# Reshaping a nanobody's interface with a DUF695 protein

Our target is a DUF695 domain-containing protein from Alphaproteobacteria, or possibly one domain of it. The site spans helices, strands and loops, mixing aromatic and aliphatic side chains with charged ones.

Here is the target: MFIRFVCDRPVDGLDARAGFFVAAYELRDDPELDQYSAQYLEDLLAWFRENLQLPDRFSGSKHDREKEFTRGLSWFRPEADEAIDKAWELAAFLEMHGYQIELLKTDRPGNILYADDDQLVADPYAETPR

And here is our starting binder, a nanobody of 121 residues: QVQLVESGGRLVQTGGSLRLSCAASGDISSDYDVGWFRQAPGKEREFVAAIIWSNGRTYYADSVAGRFTISRDNAKNTVALQMNSLKPEDTAIYYCAARLRPAPDSGFEYWGQGTQVTVSS

A model of the two together, with the target as the first chain:
Amino acid sequence: MFIRFVCDRPVDGLDARAGFFVAAYELRDDPELDQYSAQYLEDLLAWFRENLQLPDRFSGSKHDREKEFTRGLSWFRPEADEAIDKAWELAAFLEMHGYQIELLKTDRPGNILYADDDQLVADPYAETPR
Amino acid sequence: QVQLVESGGRLVQTGGSLRLSCAASGDISSDYDVGWFRQAPGKEREFVAAIIWSNGRTYYADSVAGRFTISRDNAKNTVALQMNSLKPEDTAIYYCAARLRPAPDSGFEYWGQGTQVTVSS
Repeated sequence: MFIRFVCDRPVDGLDARAGFFVAAYELRDDPELDQYSAQYLEDLLAWFRENLQLPDRFSGSKHDREKEFTRGLSWFRPEADEAIDKAWELAAFLEMHGYQIELLKTDRPGNILYADDDQLVADPYAETPR
Repeated sequence: QVQLVESGGRLVQTGGSLRLSCAASGDISSDYDVGWFRQAPGKEREFVAAIIWSNGRTYYADSVAGRFTISRDNAKNTVALQMNSLKPEDTAIYYCAARLRPAPDSGFEYWGQGTQVTVSS
């Protein structure tokens, strides 16, 4: 099953909760976050920057779906063991700091817009968890 | 927190040119990608152009390809949209948008207030 971590924030223009990196950026920008926690969070975010490929799904092709093209939901592949382990570290850290993080699972993430060995981006079906 | 401010929107004649600018401020030490979107009255907001921070690759909607050019100035932390061969259908509010890395989803998290572009016939 594909895995997505969500926080209690909306995605603009889509009936879905935002991926948990939104909560991570809110916490990073919190002026009251202590220096040790801020460094730990930055190290986690840096790991994702260094170890996940950038979903490069902007297309100028004839099949341009420009309104929906930039709104896909991101999922970890079940085989992405290290990325999932890091995602659990981040989720636990965010919960420690008062964020509500929920795990979503599905075999049906939607119409695939981008895929690599660790992740998918999909335009969700009606039944896809949000 | 990233703040985005667009500038350069104005009235121009059909066939004219215009350069929009997007200035980013706040906590901007992270990598980010920039996109331009536009919204005409009574229509949904649509993608115009994007530049990917990490590799500098650019993307354009089919409706503007060959007429518009997106570029960035890393030293000034600004992004520009050069618009040539303007048509009345390019009339819209133009929004600058940004997403940070790692992105929560494929969409954009930060949005400017918009700048009005009006192309008269």

Numbering runs sequentially along each chain and follows no antibody scheme. Every structure and binding change here is a computational prediction, not an observation. We compare each mutant with the best design so far, which we call the reference.

## S to V at position 54, G to P at position 107

We begin with two light contacts: the binder's S54, in CDR2, grazes target L54, and its G107, in CDR3, grazes target T70.

For binding to the target, the pair is predicted to be harmful, so we keep the starting design. No reliable pose emerges. Proline may restrict a loop that needs glycine's freedom, but we cannot separate its effect from valine's.

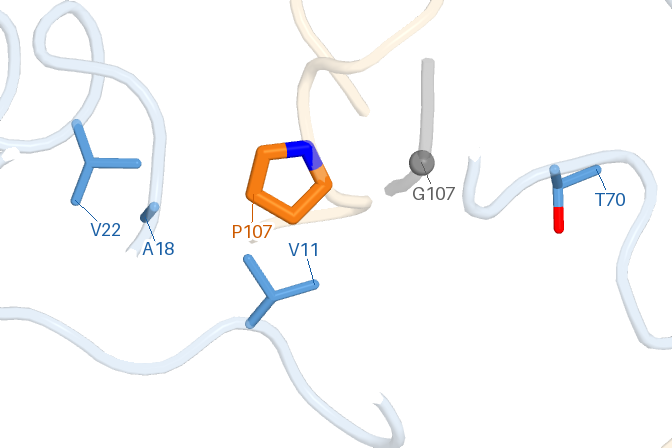
G to P at position 107, laid onto the earlier design's pose, with the old residue gray, the new one orange, and target V11, A18, V22 and T70 blue. The close-ups each come from a single predicted structure, whose polar contacts are dashed; some don't hold up in repeat predictions, and the text doesn't count them.

## P to I at position 102

In CDR3, P102 rests against target F21, L45 and F48, and its backbone hydrogen-bonds to target Y25.

This mutant is predicted to be affinity-enhancing and becomes the reference. The pose shifts, placing I102 against target F21, Y25, F48 and R49. Binder L100 picks up target F21 and V22, and binder D31 reaches Y25, while binder R101 lets go of Y25 and R49. A branched hydrocarbon plausibly suits this aromatic patch, though freeing the backbone from proline's ring may also matter.

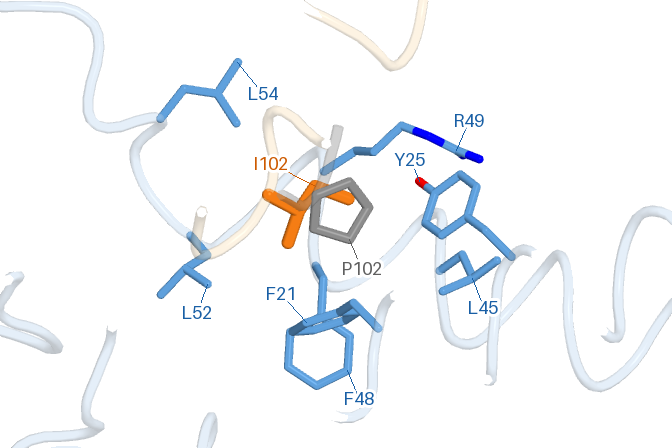
P to I at position 102, among target F21, Y25, L45, F48 and R49.

## Y to I at position 59, D to S at position 105

Y59, in CDR2, now lies against target F58, R65 and F69. D105, in CDR3, forms a salt bridge with target R4, touches V11 and L73, and hydrogen-bonds to the backbone of G19.

The prediction flags this pair as probably far tighter than the reference, and we carry both substitutions forward. The pose moves again. I59 keeps target R65 and F69, and S105 makes a backbone hydrogen bond to target S74. Binder I102 gains target L45, binder A103 gains L52, and binder F37 gains T70. Smaller side chains may let the nanobody settle well enough to outweigh the lost salt bridge, but neither substitution can claim the credit alone.

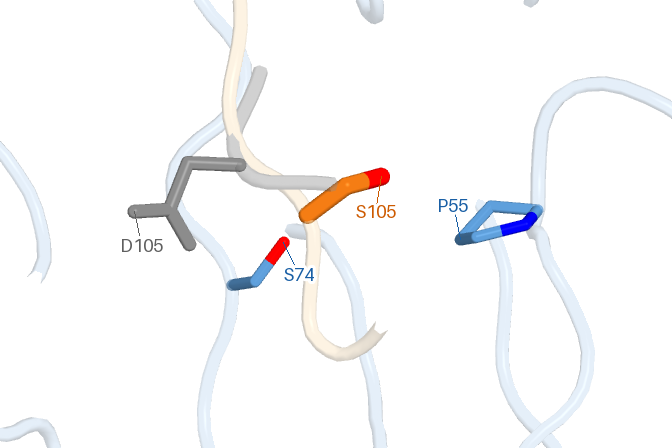
D to S at position 105, with the old binder laid onto the new pose, beside target P55 and S74.

## R to N at position 99, S to I at position 105

Both positions lie in CDR3, where R99 leans on target F69 and S105 holds that backbone bond to target S74.

For binding, these substitutions are computed to be very harmful, and we leave them behind. The mutant cannot be placed with confidence, so contacts offer no explanation. Asparagine may be too short to cover F69, or isoleucine may crowd the loop.

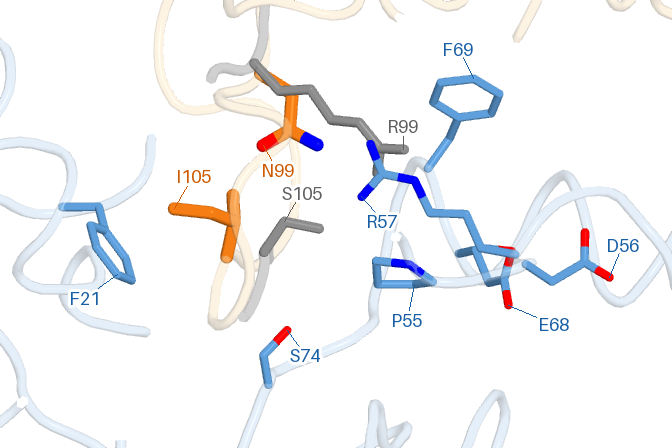
R to N at position 99 and S to I at position 105, with target P55, D56, E68, F69 and S74.

## A to H at position 103

The small methyl group of A103, in CDR3, sits against target L52 and L54.

The histidine mutant is predicted to be affinity-lowering, so alanine stays. In a shifted pose, H103 touches target F21, L52, S74, W75 and F76 and hydrogen-bonds to Q119. But notice the cost to its neighbours: binder I102 loses target L45, and binder P104 loses F21 and F76. The ring seems to win its contacts by displacing the rest of the loop.

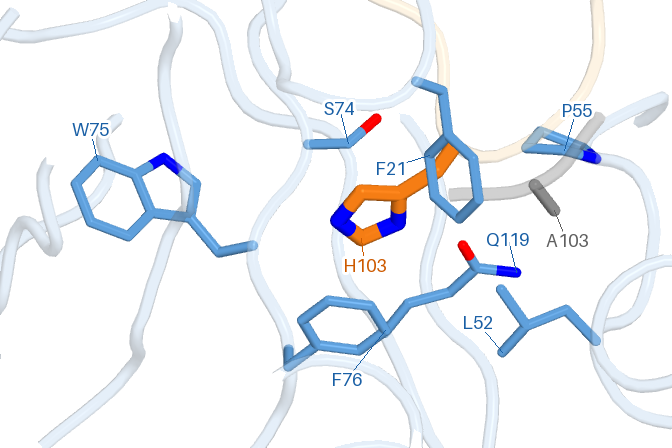
A to H at position 103, with target F21, L52, S74, W75, F76 and Q119.

## S to I at position 105, G to I at position 107

Further along CDR3, S105 bonds through its backbone to target S74, while G107 only brushes target E68, F69 and G72.

We flag this mutant as probably looser in the prediction, and the reference stands. I105 keeps the backbone bond and adds target P55, and I107 reaches target V11, L14 and L73. However, hydrogen bonds disappear between binder S106 and target R4, and between binder Q1 and target D29. The added bulk apparently disturbs more than its new packing repays.

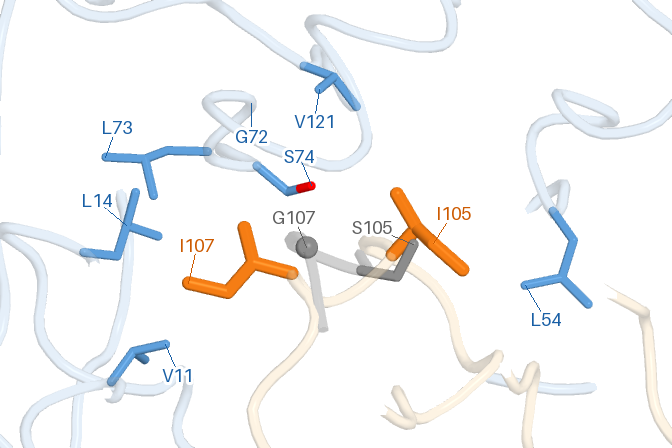
S to I at position 105 and G to I at position 107, with target V11, L14, L73 and S74.

## R to W at position 99, A to M at position 103

Here two CDR3 side chains grow. R99 contacts target F69, and A103 contacts target L52 and L54.

The predicted effect on binding is severely harmful, and neither substitution is kept. There is no dependable structure to inspect. Crowding at position 103 would agree with the histidine result, although tryptophan could equally be responsible.

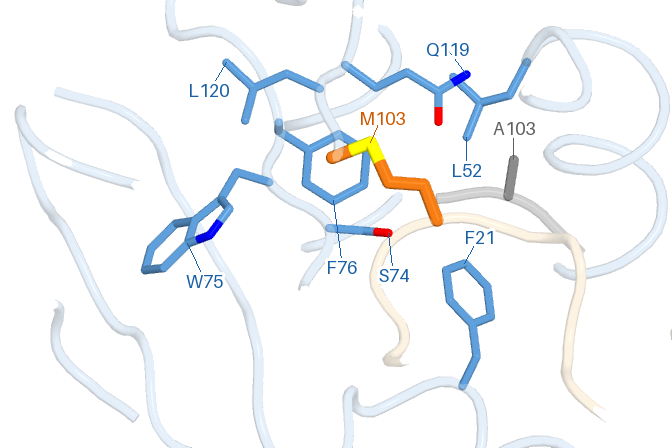
A to M at position 103, with target F21, L52, W75, F76 and Q119.

## R to Y at position 101

R101, in CDR3, makes only glancing contact with target R49 and L54.

This mutant is modelled as strongly affinity-lowering, so arginine remains. Y101 does settle on target L54, and binder A103 adds P55. Yet binder I102 loses target Y25 and L45, binder Q1 loses its bond to D29, and binder R99 comes near the target's R57, another positive charge. We can infer that a residue with little contact of its own may still govern how its neighbours sit.

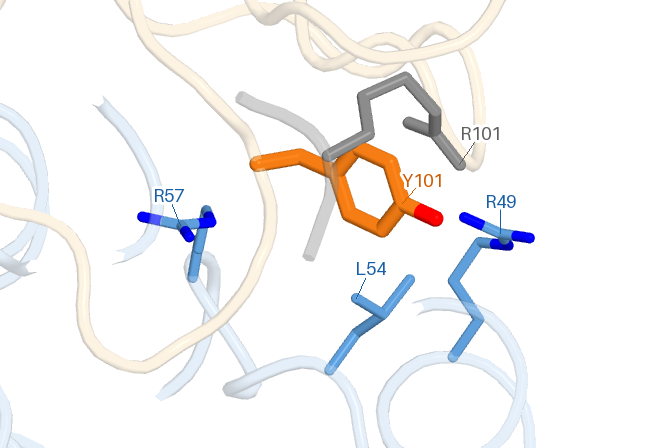
R to Y at position 101, near target R49, L54 and R57.

## D to Y at position 31, G to S at position 107

D31, in CDR1, touches target Y25 and forms a salt bridge with target R28. G107, in CDR3, skims target E68, F69 and G72.

The computation flags the pair as probably much looser than the reference, which we retain. No trustworthy pose is found. Tyrosine cannot supply the salt bridge, and serine may constrain the loop, so either could contribute.

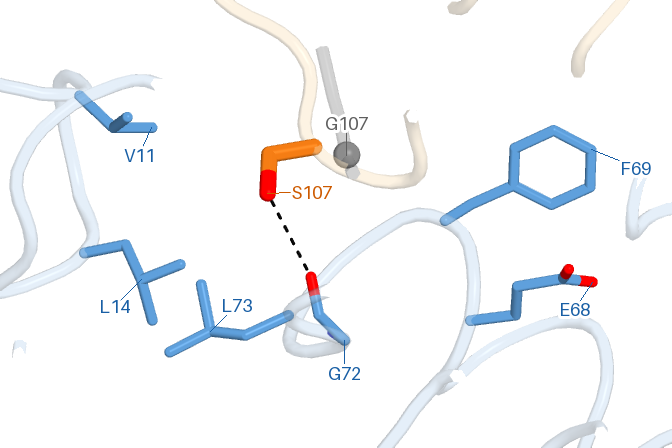
G to S at position 107, with target V11, L14, E68, F69, G72 and L73.

## I to D at position 52, F to L at position 108

The binder's I52, in CDR2, hardly reaches target D56, while F108, in CDR3, lies against target F69.

For binding to the target, this combination is expected to be harmful, and we drop it. D52 meets target F58, L108 still meets F69, and binder R57 gains a salt bridge with target D56. Against that, binder Q1 and S106 lose their hydrogen bonds, and binder R99 approaches target R57. Those polar costs may dominate, but we cannot say which substitution causes them.

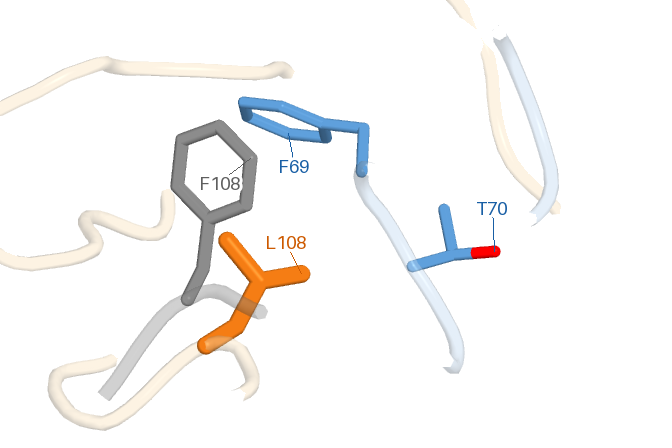
F to L at position 108, beside target F69 and T70.

## L to M at position 100, A to I at position 103

Within CDR3, L100 covers target F21, V22 and Y25, and A103 meets target L52 and L54.

The mutant is predicted to lower affinity sharply, leaving the reference unchanged. Its placement is too uncertain for us to read contacts. Both positions remain hydrophobic, which suggests that the difficulty is size or shape.

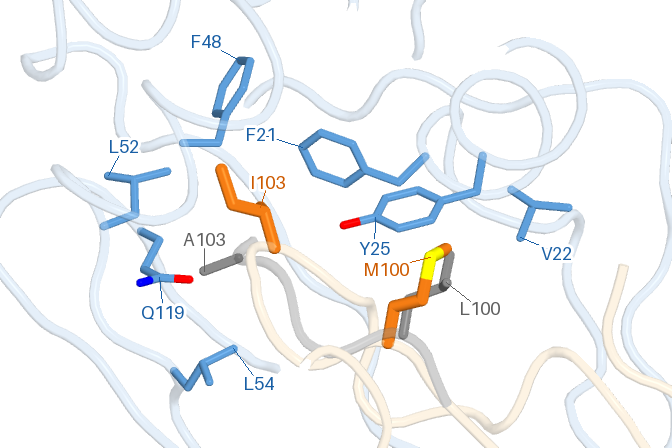
L to M at position 100 and A to I at position 103, laid onto the earlier design's pose, with target F21, V22, Y25, L52 and L54.

## I to V at position 102

I102 reaches from CDR3 to target F21, Y25, L45, F48 and R49. Valine is one carbon smaller.

We flag this substitution as probably far looser in the model, and keep isoleucine. Of those partners, V102 retains only F21. Elsewhere, binder D62 meets target K62, and binder R99 nears the like-charged target R57. Valine seems too short to span the patch.

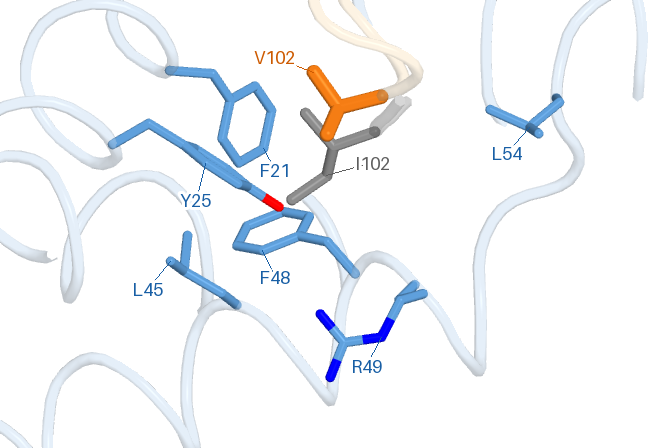
I to V at position 102, among target F21, Y25, L45, F48 and R49.

## D to Q at position 31, R to Y at position 99

These substitutions remove two charges: D31 in CDR1, which touches target Y25 and pairs with R28, and R99 in CDR3, which rests on target F69.

Binding is predicted to suffer greatly, so both original residues stay. Without a credible pose, the cause remains open. Losing the salt bridge is one candidate, as it is with tyrosine at position 31.

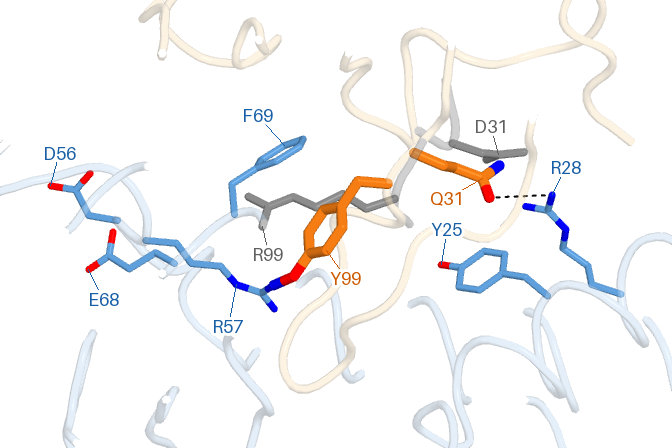
D to Q at position 31 and R to Y at position 99, with target Y25, R28, E68 and F69.

## I to L at position 102, Y to Q at position 110

I102 occupies the patch formed by target F21, Y25, L45, F48 and R49. Y110, at the end of CDR3, just grazes target R9 and V22.

This mutant is computed to be strongly affinity-lowering and is set aside. The pose shifts: L102 keeps its partners except L45, Q110 has no lasting contact, and binder A103 loses target L54. New contacts, including a hydrogen bond from binder D31 to target Y25, apparently do not compensate. Leucine's branching may fit less well, or Y110 may support the loop.

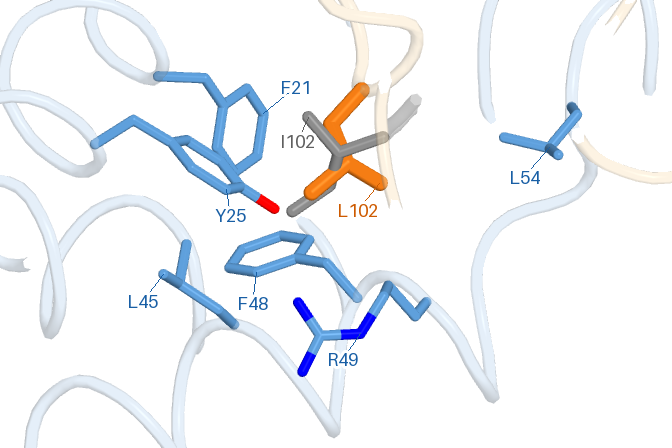
I to L at position 102, among target F21, Y25, L45, F48 and R49.

## L to M at position 100, F to S at position 108

These CDR3 residues touch separate parts of the target: L100 meets F21, V22 and Y25, and F108 meets F69.

The prediction marks the pair as probably much looser, and the reference holds. No convincing pose results. Serine gives up an aromatic surface, and flexible methionine may fit less snugly than leucine, but neither is tested alone.

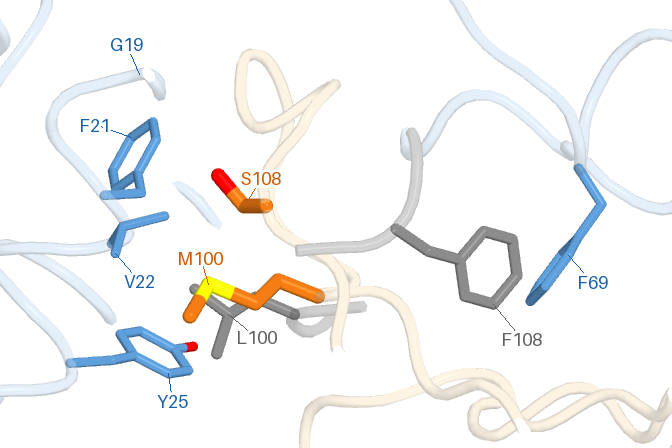
L to M at position 100 and F to S at position 108, with target F21, V22, Y25 and F69.

## What this target wants from a binder

Our best design combines P to I at position 102, Y to I at position 59 and D to S at position 105. It is predicted to bind far better than the start, with moderate confidence in its modelled interface.

Here is its sequence: QVQLVESGGRLVQTGGSLRLSCAASGDISSDYDVGWFRQAPGKEREFVAAIIWSNGRTIYADSVAGRFTISRDNAKNTVALQMNSLKPEDTAIYYCAARLRIAPSSGFEYWGQGTQVTVSS

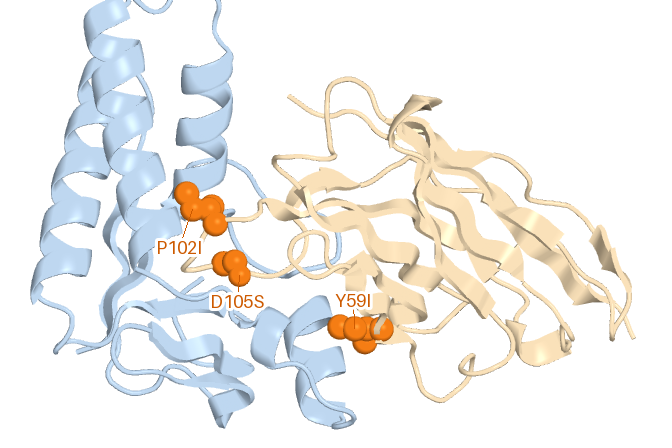
The whole final complex, with the target pale blue, the binder pale orange, and the side chains that differ from the start as orange spheres.

The predictions favor a closely fitted, hydrophobic stretch of CDR3. The clearest preference is isoleucine at position 102, against target F21, Y25, L45, F48 and R49. Around it, they favor a small alanine at 103 against target L52 and L54, and arginine over tyrosine at 101. Binder L100 and P104 complete the packing around target F21.

The remaining preferences rest on paired substitutions and are less certain. The predictions favor binder I59, R99 and F108 around target F69, an acidic residue at 31 facing target R28, and small residues at 105 and 107, flanking the hydrogen bond from binder S106 to target R4.

They disfavor shortening position 102, enlarging 103 or 107, and changes that bring binder R99 near target R57. Above all, they favor keeping the whole loop seated over adding contacts at any one residue.